Designing a nanobody against the restriction alleviation protein Lar

The target is the restriction alleviation protein Lar from Actinomycetes, or possibly one domain of it: MTAGYKCPVCGYPGLTELPRTNEGGGSYEICWSCGFEFGVTDDDRGYTYDEWRAMWVERGMPWDSGSLHPKPEGWDPQGQLADL

The starting binder is a nanobody, numbered sequentially along its chain: QVQLVESGGGLVQPGGSLRLSCAASGSISKYSVTGWYRQAPGKQRELVAHISYSGYTNYADSVKGRFTISRDNAKNTVYLQMNSLKPEDTAVYYCNELSLLLIGGGRLNTKIYISWGQGTQVTVSS

Predicted starting complex, target first:
Amino acid sequence: MTAGYKCPVCGYPGLTELPRTNEGGGSYEICWSCGFEFGVTDDDRGYTYDEWRAMWVERGMPWDSGSLHPKPEGWDPQGQLADL
Amino acid sequence: QVQLVESGGGLVQPGGSLRLSCAASGSISKYSVTGWYRQAPGKQRELVAHISYSGYTNYADSVKGRFTISRDNAKNTVYLQMNSLKPEDTAVYYCNELSLLLIGGGRLNTKIYISWGQGTQVTVSS
Repeated sequence: MTAGYKCPVCGYPGLTELPRTNEGGGSYEICWSCGFEFGVTDDDRGYTYDEWRAMWVERGMPWDSGSLHPKPEGWDPQGQLADL
Repeated sequence: QVQLVESGGGLVQPGGSLRLSCAASGSISKYSVTGWYRQAPGKQRELVAHISYSGYTNYADSVKGRFTISRDNAKNTVYLQMNSLKPEDTAVYYCNELSLLLIGGGRLNTKIYISWGQGTQVTVSS
């Protein structure tokens, strides 16, 4: 299994692309864990990574992608954040 | 800095119940989540349940319907009510708290803090 990239918002290790390209634009990937869409949630909607993280924590760190991308067995969102 | 003290562990027969408490000292951020974890001998520590300051909960599949996490913000205490206990629930139970400290005067900045309790033993045996 190929290692993924770490989401800078929530620490989810399964991003398939870096959040930003070398040209500086967003990847447009949606993090399955926290729902941040790189290039949209930040560039278009104006949230910082820290602001989205705080909102995600306040909501109990839900697994965002639901049934489309099932939550990993043993998923530990606190441990995920600790790795940031 | 938050200190956490667990209590309520013990020995119980299968089918029995226990209530664990996790009392926090210090100020509790509204951007915090308290979790209960357990570690059985020879196994990795696993998340059992967590609850946000606002009351949003989540449970491991293995405990859904049997365990209930709740909080009393006036007492800064989080509870784990464990019903229908099974031998497989035998473990040291730890509480922890992840909190975001908000820093800066303009745009929100966060610093992540995690505190762990020392653990309380739960043994489910005939």

Every structure and every effect on binding here comes from computation, not experiment.

1. Problem: Is the mutant with Tyr31 to Val in CDR1 and Leu100 to Gln in CDR3 predicted to bind more strongly or more weakly than the starting design? Solution: More weakly. Binder Val31 keeps the tyrosine's packing on target Ala54 and Glu58 and adds Val57. However, binder Leu100 lies against target Arg53, Ala54 and Val57, whereas Gln100 holds only Arg53. A polar amide probably suits this greasy helical patch poorly, though either change could contribute. The starting design remains the current lead.

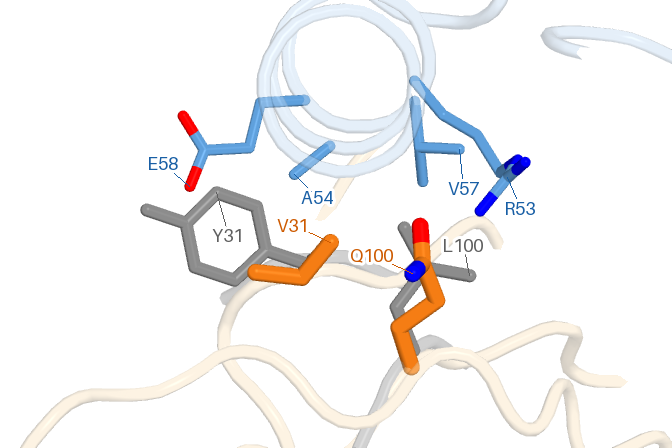
Leu100 to Gln and Tyr31 to Val near target Arg53, Ala54, Val57 and Glu58, with old side chains gray, new ones orange and target residues blue. Each close-up shows one of several predicted models, with close polar atoms joined by dashes; the text follows the consensus of the predictions, so the two can differ.

2. Problem: In your opinion, do Tyr59 to Trp in CDR2 and Leu108 to Ile in CDR3 push predicted affinity up or down? Solution: Neither direction, it seems. Either aromatic at binder position 59 only grazes target Lys71, and Ile108 rests on target Glu51 as leucine does. Similar chemistry preserves the contacts, and the current lead stays.

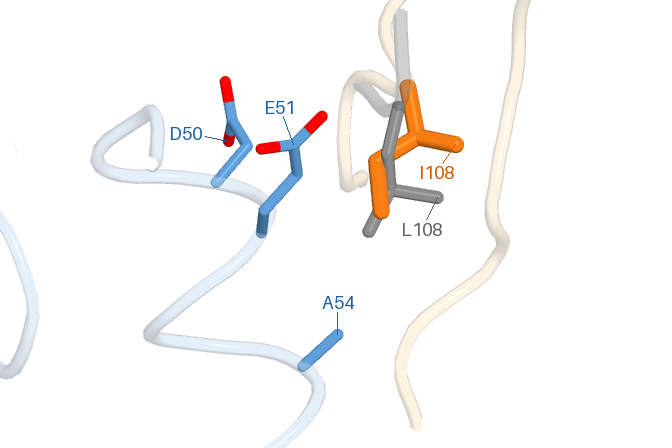
Leu108 to Ile beside target Asp50, Glu51 and Ala54.

3. Problem: Which better describes the modelled mutant with Thr34 to Asp in CDR1 and Thr110 to Pro in CDR3: a stronger binder than the current lead, or a weaker one? Solution: A far weaker one, with no reliable placement on the target. Binder Thr34 only brushes target Gln78, but Thr110 hydrogen-bonds to target Asp50 and Arg53. Proline has no hydroxyl and constrains the backbone, making it a plausible culprit, although the new charge at 34 may also hurt.

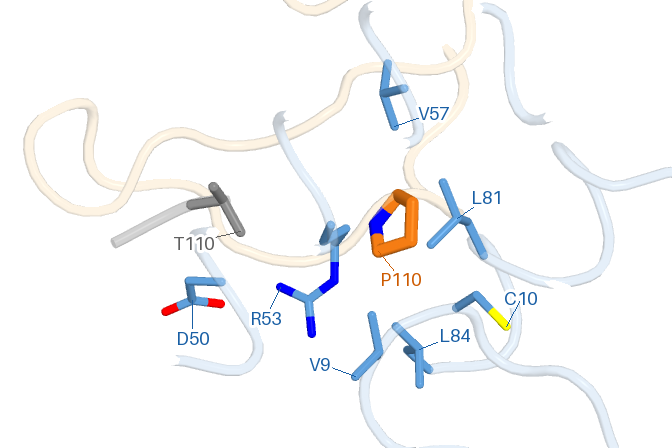
Thr110 to Pro, laid onto the earlier pose, near target Asp50, Arg53 and Val57.

4. Problem: Is predicted binding improved by Val33 to Gln in CDR1 and Leu100 to Trp? Solution: It appears not; binding worsens greatly, and the docking becomes uncertain. In the current lead, binder Val33 packs against target Met61, and Leu100 against the helix around target Ala54. Glutamine may be too polar for the first site, or tryptophan too bulky for the second.

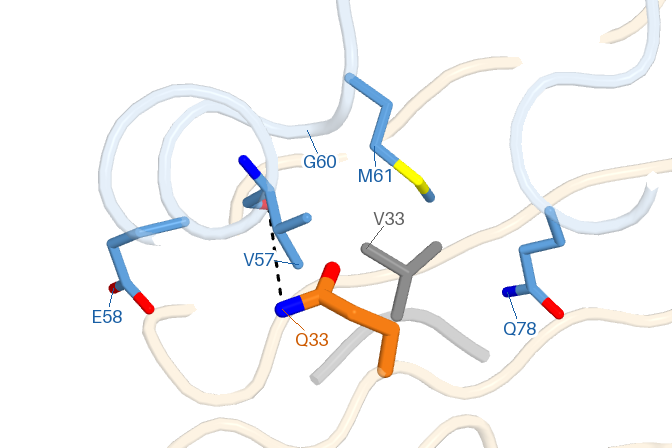
Val33 to Gln near target Val57, Glu58, Gly60, Met61 and Gln78.

5. Problem: Do Ile112 to Arg and Ile114 to Leu, both in CDR3, leave the target more firmly bound in the model? Solution: Yes, more firmly. Binder Arg112 retains the packing on target Leu81 and Leu84 and adds hydrogen bonds to their backbones, though it brings positive charge close to target Arg53. Leu114 keeps the contact with target Ala82, while binder Val33 gains packing on target Val57, Gly60 and Gln78. These gains may outweigh the repulsion, but neither change can claim sole credit. This mutant becomes the current lead.

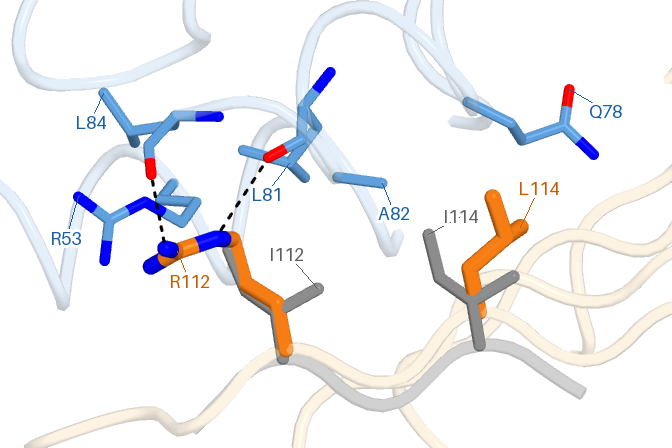
Ile112 to Arg and Ile114 to Leu near target Arg53, Leu81, Ala82 and Leu84.

6. Problem: Should we expect the mutant with Gly35 to Phe in CDR1 and Thr110 to Asp to be stronger or weaker than the current lead? Solution: Much weaker. Binder Phe35 packs on target Met61 and Gln78, where glycine hardly reaches Gln78, but the pose shifts and binder Tyr31 and Val33 lose some packing. Asp110 gives up threonine's hydrogen bonds to target Asp50 and Arg53 and finds no stable partner. Repulsion from Asp50 and crowding by the new ring are both plausible causes.

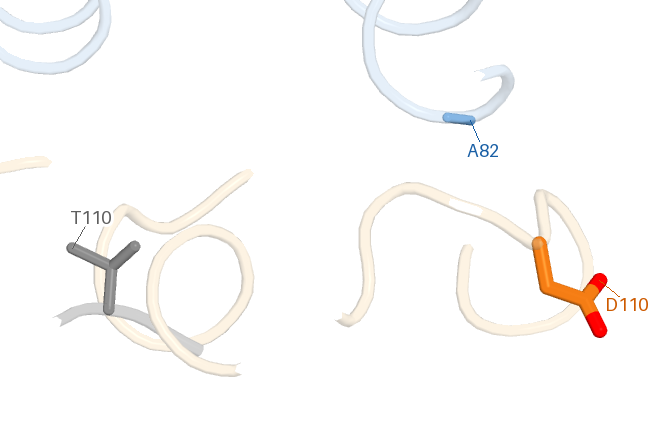
Thr110 to Asp, with the old binder laid onto the new pose and target Ala82 drawn.

7. Problem: Which way do Ser32 to Met in CDR1 and Asn109 to Arg in CDR3 move predicted affinity? Solution: Sharply down, leaving no trustworthy pose. Binder Ser32 only skims target Val57, as Asn109 does target Asp50. Such slight contacts do not explain the loss, and an acidic neighbor evidently does not guarantee a gain from arginine.

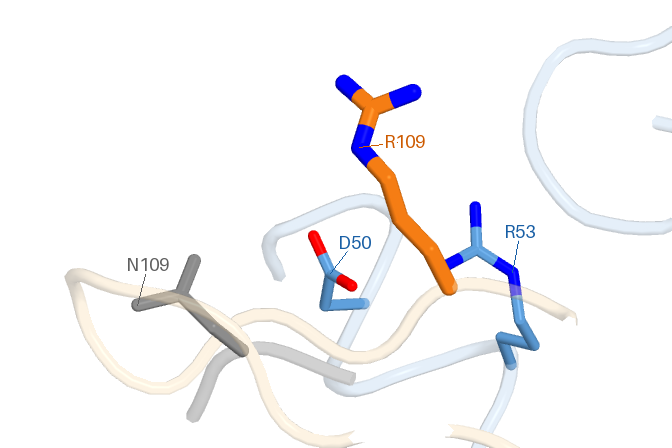
Asn109 to Arg, laid onto the earlier pose, near target Asp50 and Arg53.

8. Problem: With Asn96 to Tyr in CDR3 and Leu108 to Val, is a stronger binder or a weaker one expected? Solution: A much weaker one. Binder Tyr96 packs on target Gln78 in place of asparagine's hydrogen bond, and binder His50 also loses its bond to Gln78. The shorter Val108 leaves target Glu51 and merely grazes Asp50. Some packing appears elsewhere, but it apparently cannot replace the lost contacts.

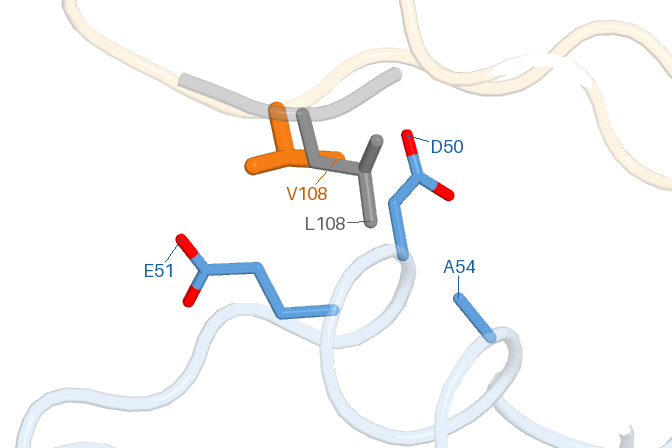
Leu108 to Val beside target Asp50, Glu51 and Ala54.

9. Problem: Do Tyr31 to His and Thr110 to Asn improve this binder in the model? Solution: It appears not; binding worsens. Binder His31 gains a hydrogen bond to target Glu58 but lets go of Ala54. Asn110 still bonds to target Arg53 but no longer to Asp50, which the backbone of binder Asn109 picks up. Binder Arg107 also loses its bond to the backbone of target Gly46. Polarity alone may be insufficient at 110, though the lost packing at 31 could matter too.

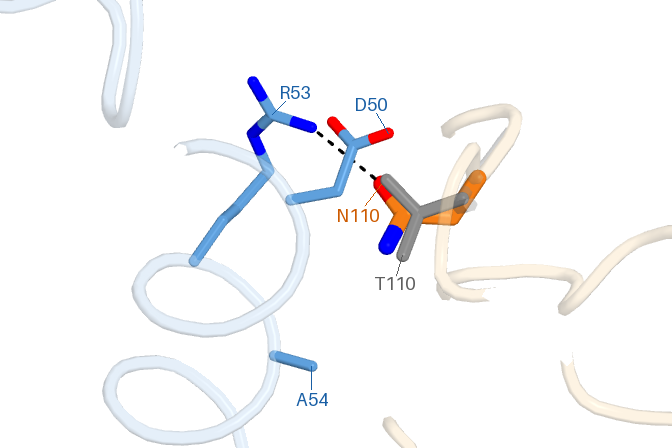
Thr110 to Asn beside target Asp50, Arg53 and Ala54.

10. Problem: I'm curious whether Leu100 to Val and Leu108 to Gly give a firmer predicted hold on the target. Solution: No, a looser one. Binder Val100 keeps leucine's partners, but Gly108 has no side chain to lay on target Glu51. Although binder Leu102 gains packing there, Arg107 loses its salt bridge to target Glu51 and its bond to Gly46, and binder Thr110 loses its backbone bond to target Asp50. Leu108 may help brace this stretch of loop.

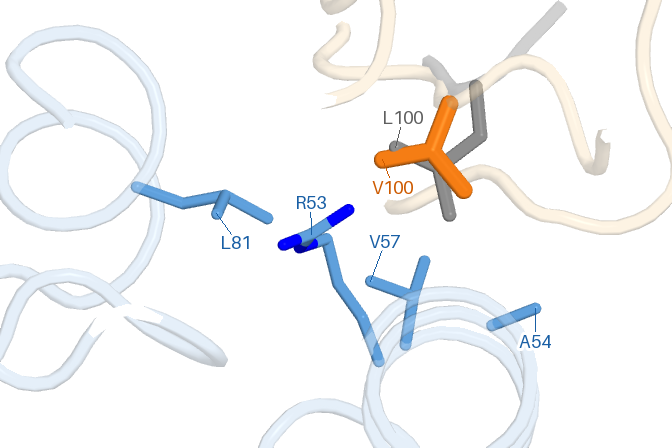
Leu100 to Val near target Arg53, Ala54, Val57 and Leu81.

11. Problem: Is the mutant with Leu100 to Tyr and Thr110 to Lys computed to be stronger or weaker than the current lead? Solution: Far weaker, with no dependable binding geometry. Tyrosine may overfill the space binder Leu100 occupies against target Ala54 and Val57. Lysine could in principle pair with target Asp50, but it is much longer than binder Thr110 and shares the charge of target Arg53.

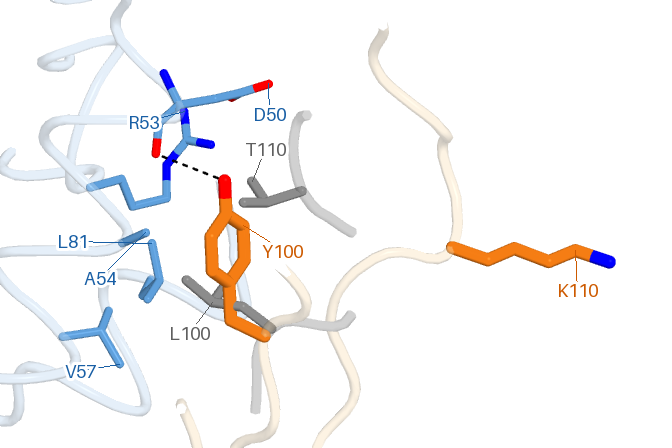
Leu100 to Tyr and Thr110 to Lys near target Asp50, Arg53, Ala54 and Val57.

12. Problem: Would you expect Arg107 to Pro in CDR3 and Arg112 to Ile to raise or lower affinity? Solution: The prediction is far lower, and the pose is uncertain. Proline cannot supply binder Arg107's salt bridge to target Glu51 or its side-chain bonding to the backbone of Gly46. Ile112 gives up backbone bonding to target Leu81 and Leu84, but the starting design docks with that residue, so suspicion falls mainly on proline.

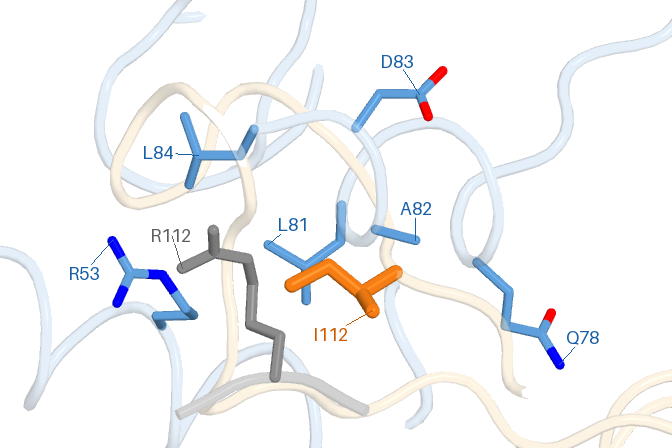
Arg112 to Ile, laid onto the earlier pose, near target Arg53, Leu81 and Leu84.

13. Problem: Which describes the modelled mutant with Leu98 to Val in CDR3 and Leu100 to Ile: stronger or weaker? Solution: Much weaker. Binder Val98 keeps target Met61, Gln78 and Leu81 but loses Ala82, while Ile100 trades target Ala54 for Leu81. Binder Arg107 loses its links to target Gly46 and Glu51, and binder Tyr37's hydrogen bond to target Gln78 becomes simple packing. Both replacements are hydrophobic but branch nearer the backbone, suggesting that shape matters here.

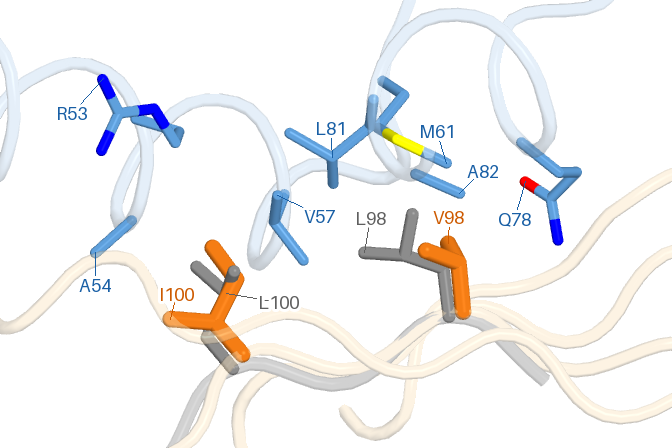
Leu98 to Val and Leu100 to Ile near target Ala54, Val57, Met61, Leu81 and Ala82.

14. Problem: Is the binder's predicted affinity improved by Tyr56 to Glu in CDR2 and Leu108 to Ala? Solution: It appears not; it falls steeply, and no convincing complex emerges. Binder Tyr56 packs against target Arg59, and glutamate, despite its complementary charge, lacks that broad ring. Alanine is probably too short to reproduce binder Leu108's contact with target Glu51. Either loss could be responsible.

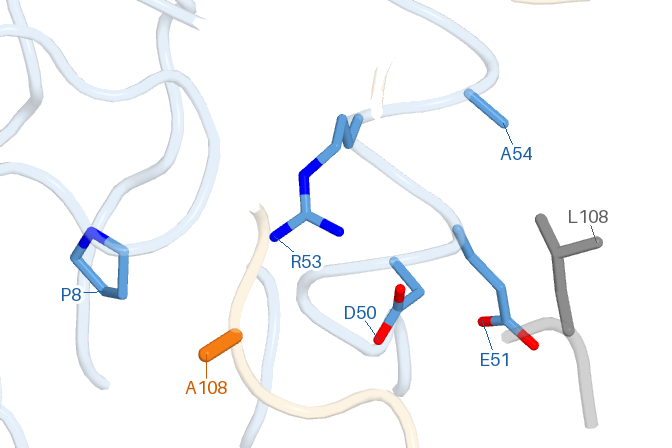
Leu108 to Ala, laid onto the earlier pose, near target Asp50, Glu51 and Ala54.

15. Problem: Do Gly105 to Pro in CDR3 and Arg107 to Pro leave the target bound more firmly in the prediction? Solution: No, far less firmly, and without a credible pose. Binder Gly105 has no lasting target contact, but it may let the loop turn. The prolines restrict that freedom, and Arg107's links to target Gly46 and Glu51 are again removed.

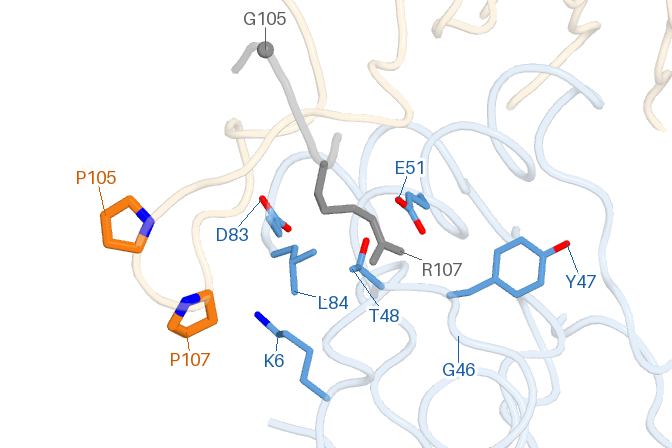
Gly105 to Pro and Arg107 to Pro, laid onto the earlier pose, near target Gly46, Tyr47 and Glu51.

16. Problem: Is the mutant with Gly35 to Leu and Leu114 to Ser predicted to be stronger or weaker than the current lead? Solution: Far weaker, with no settled placement. Binder Gly35, near target Gln78, may have little room for a large side chain, as the phenylalanine mutant also suggests. Small, polar serine would meanwhile forfeit much of binder Leu114's hydrophobic packing on target Ala82.

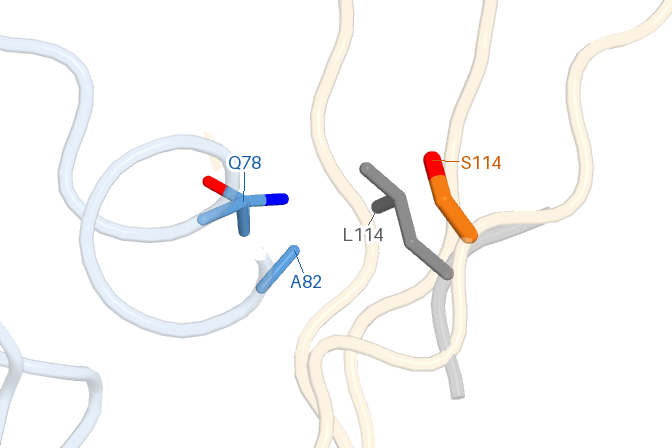
Leu114 to Ser, laid onto the earlier pose, near target Gln78 and Ala82.

17. Problem: What is your view on Asn109 to Gln and Arg112 to Ile: does predicted affinity go up or down? Solution: Up. Binder Gln109, like asparagine, only brushes target Asp50. Ile112 gives up the backbone bonds to target Leu81 and Leu84 but keeps packing on both, and it lies against Arg53 without a competing charge. Binder Leu108 gains target Asp50, while binder Tyr37 loses its bond to target Gln78. Relief of repulsion is a plausible explanation, though Gln109 may contribute. This mutant becomes the current lead.

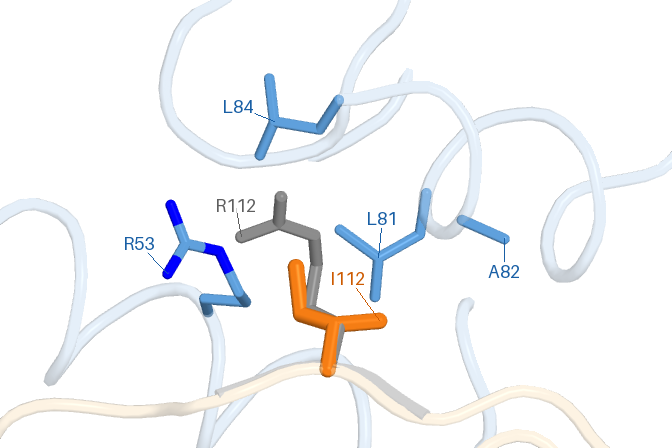
Arg112 to Ile near target Arg53, Leu81, Ala82 and Leu84.

The best design overall is mutant 17, which is predicted to bind better than the start and has a confidently modelled interface. With position 112 back to isoleucine, it differs from the start only by Asn109 to Gln and Ile114 to Leu: QVQLVESGGGLVQPGGSLRLSCAASGSISKYSVTGWYRQAPGKQRELVAHISYSGYTNYADSVKGRFTISRDNAKNTVYLQMNSLKPEDTAVYYCNELSLLLIGGGRLQTKIYLSWGQGTQVTVSS

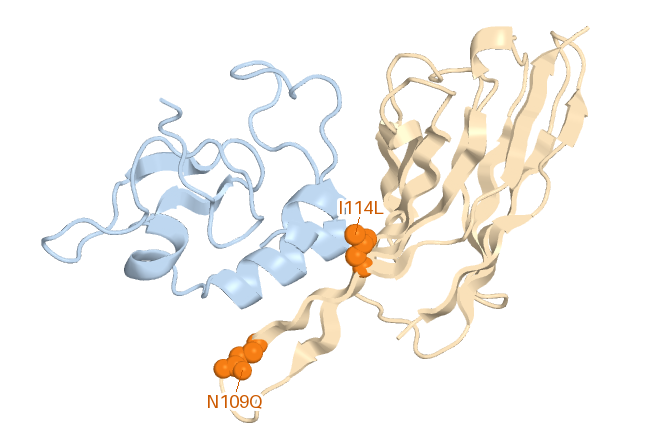
The final complex, with the target pale blue, the binder pale orange and side chains that differ from the start as orange spheres.

What does this target want? The predictions favor medium-sized aliphatic side chains on its helices: binder Val33 on target Val57 and Met61, Leu98 on Met61 and Leu81, Leu100 on Ala54 and Val57, Ile112 on Leu81 and Leu84, and Leu114 on Ala82. Binder position 108 appears to need leucine or isoleucine to reach target Glu51.

They also favor precise polar partners, especially binder Arg107 for target Glu51 and Gly46, and Thr110 for target Asp50 and Arg53. Binder Tyr31 and Tyr56 lend aromatic packing to target Glu58 and Arg59, while binder Tyr37, His50, Ser52 and Asn58 supply further hydrogen bonds.

Because changes come in pairs, individual blame remains an inference. Even so, the predictions argue against proline at binder positions 107 and 110, charge at 110, bulk at 35, short side chains at 108, and swapping Leu100 for polar, aromatic or beta-branched residues.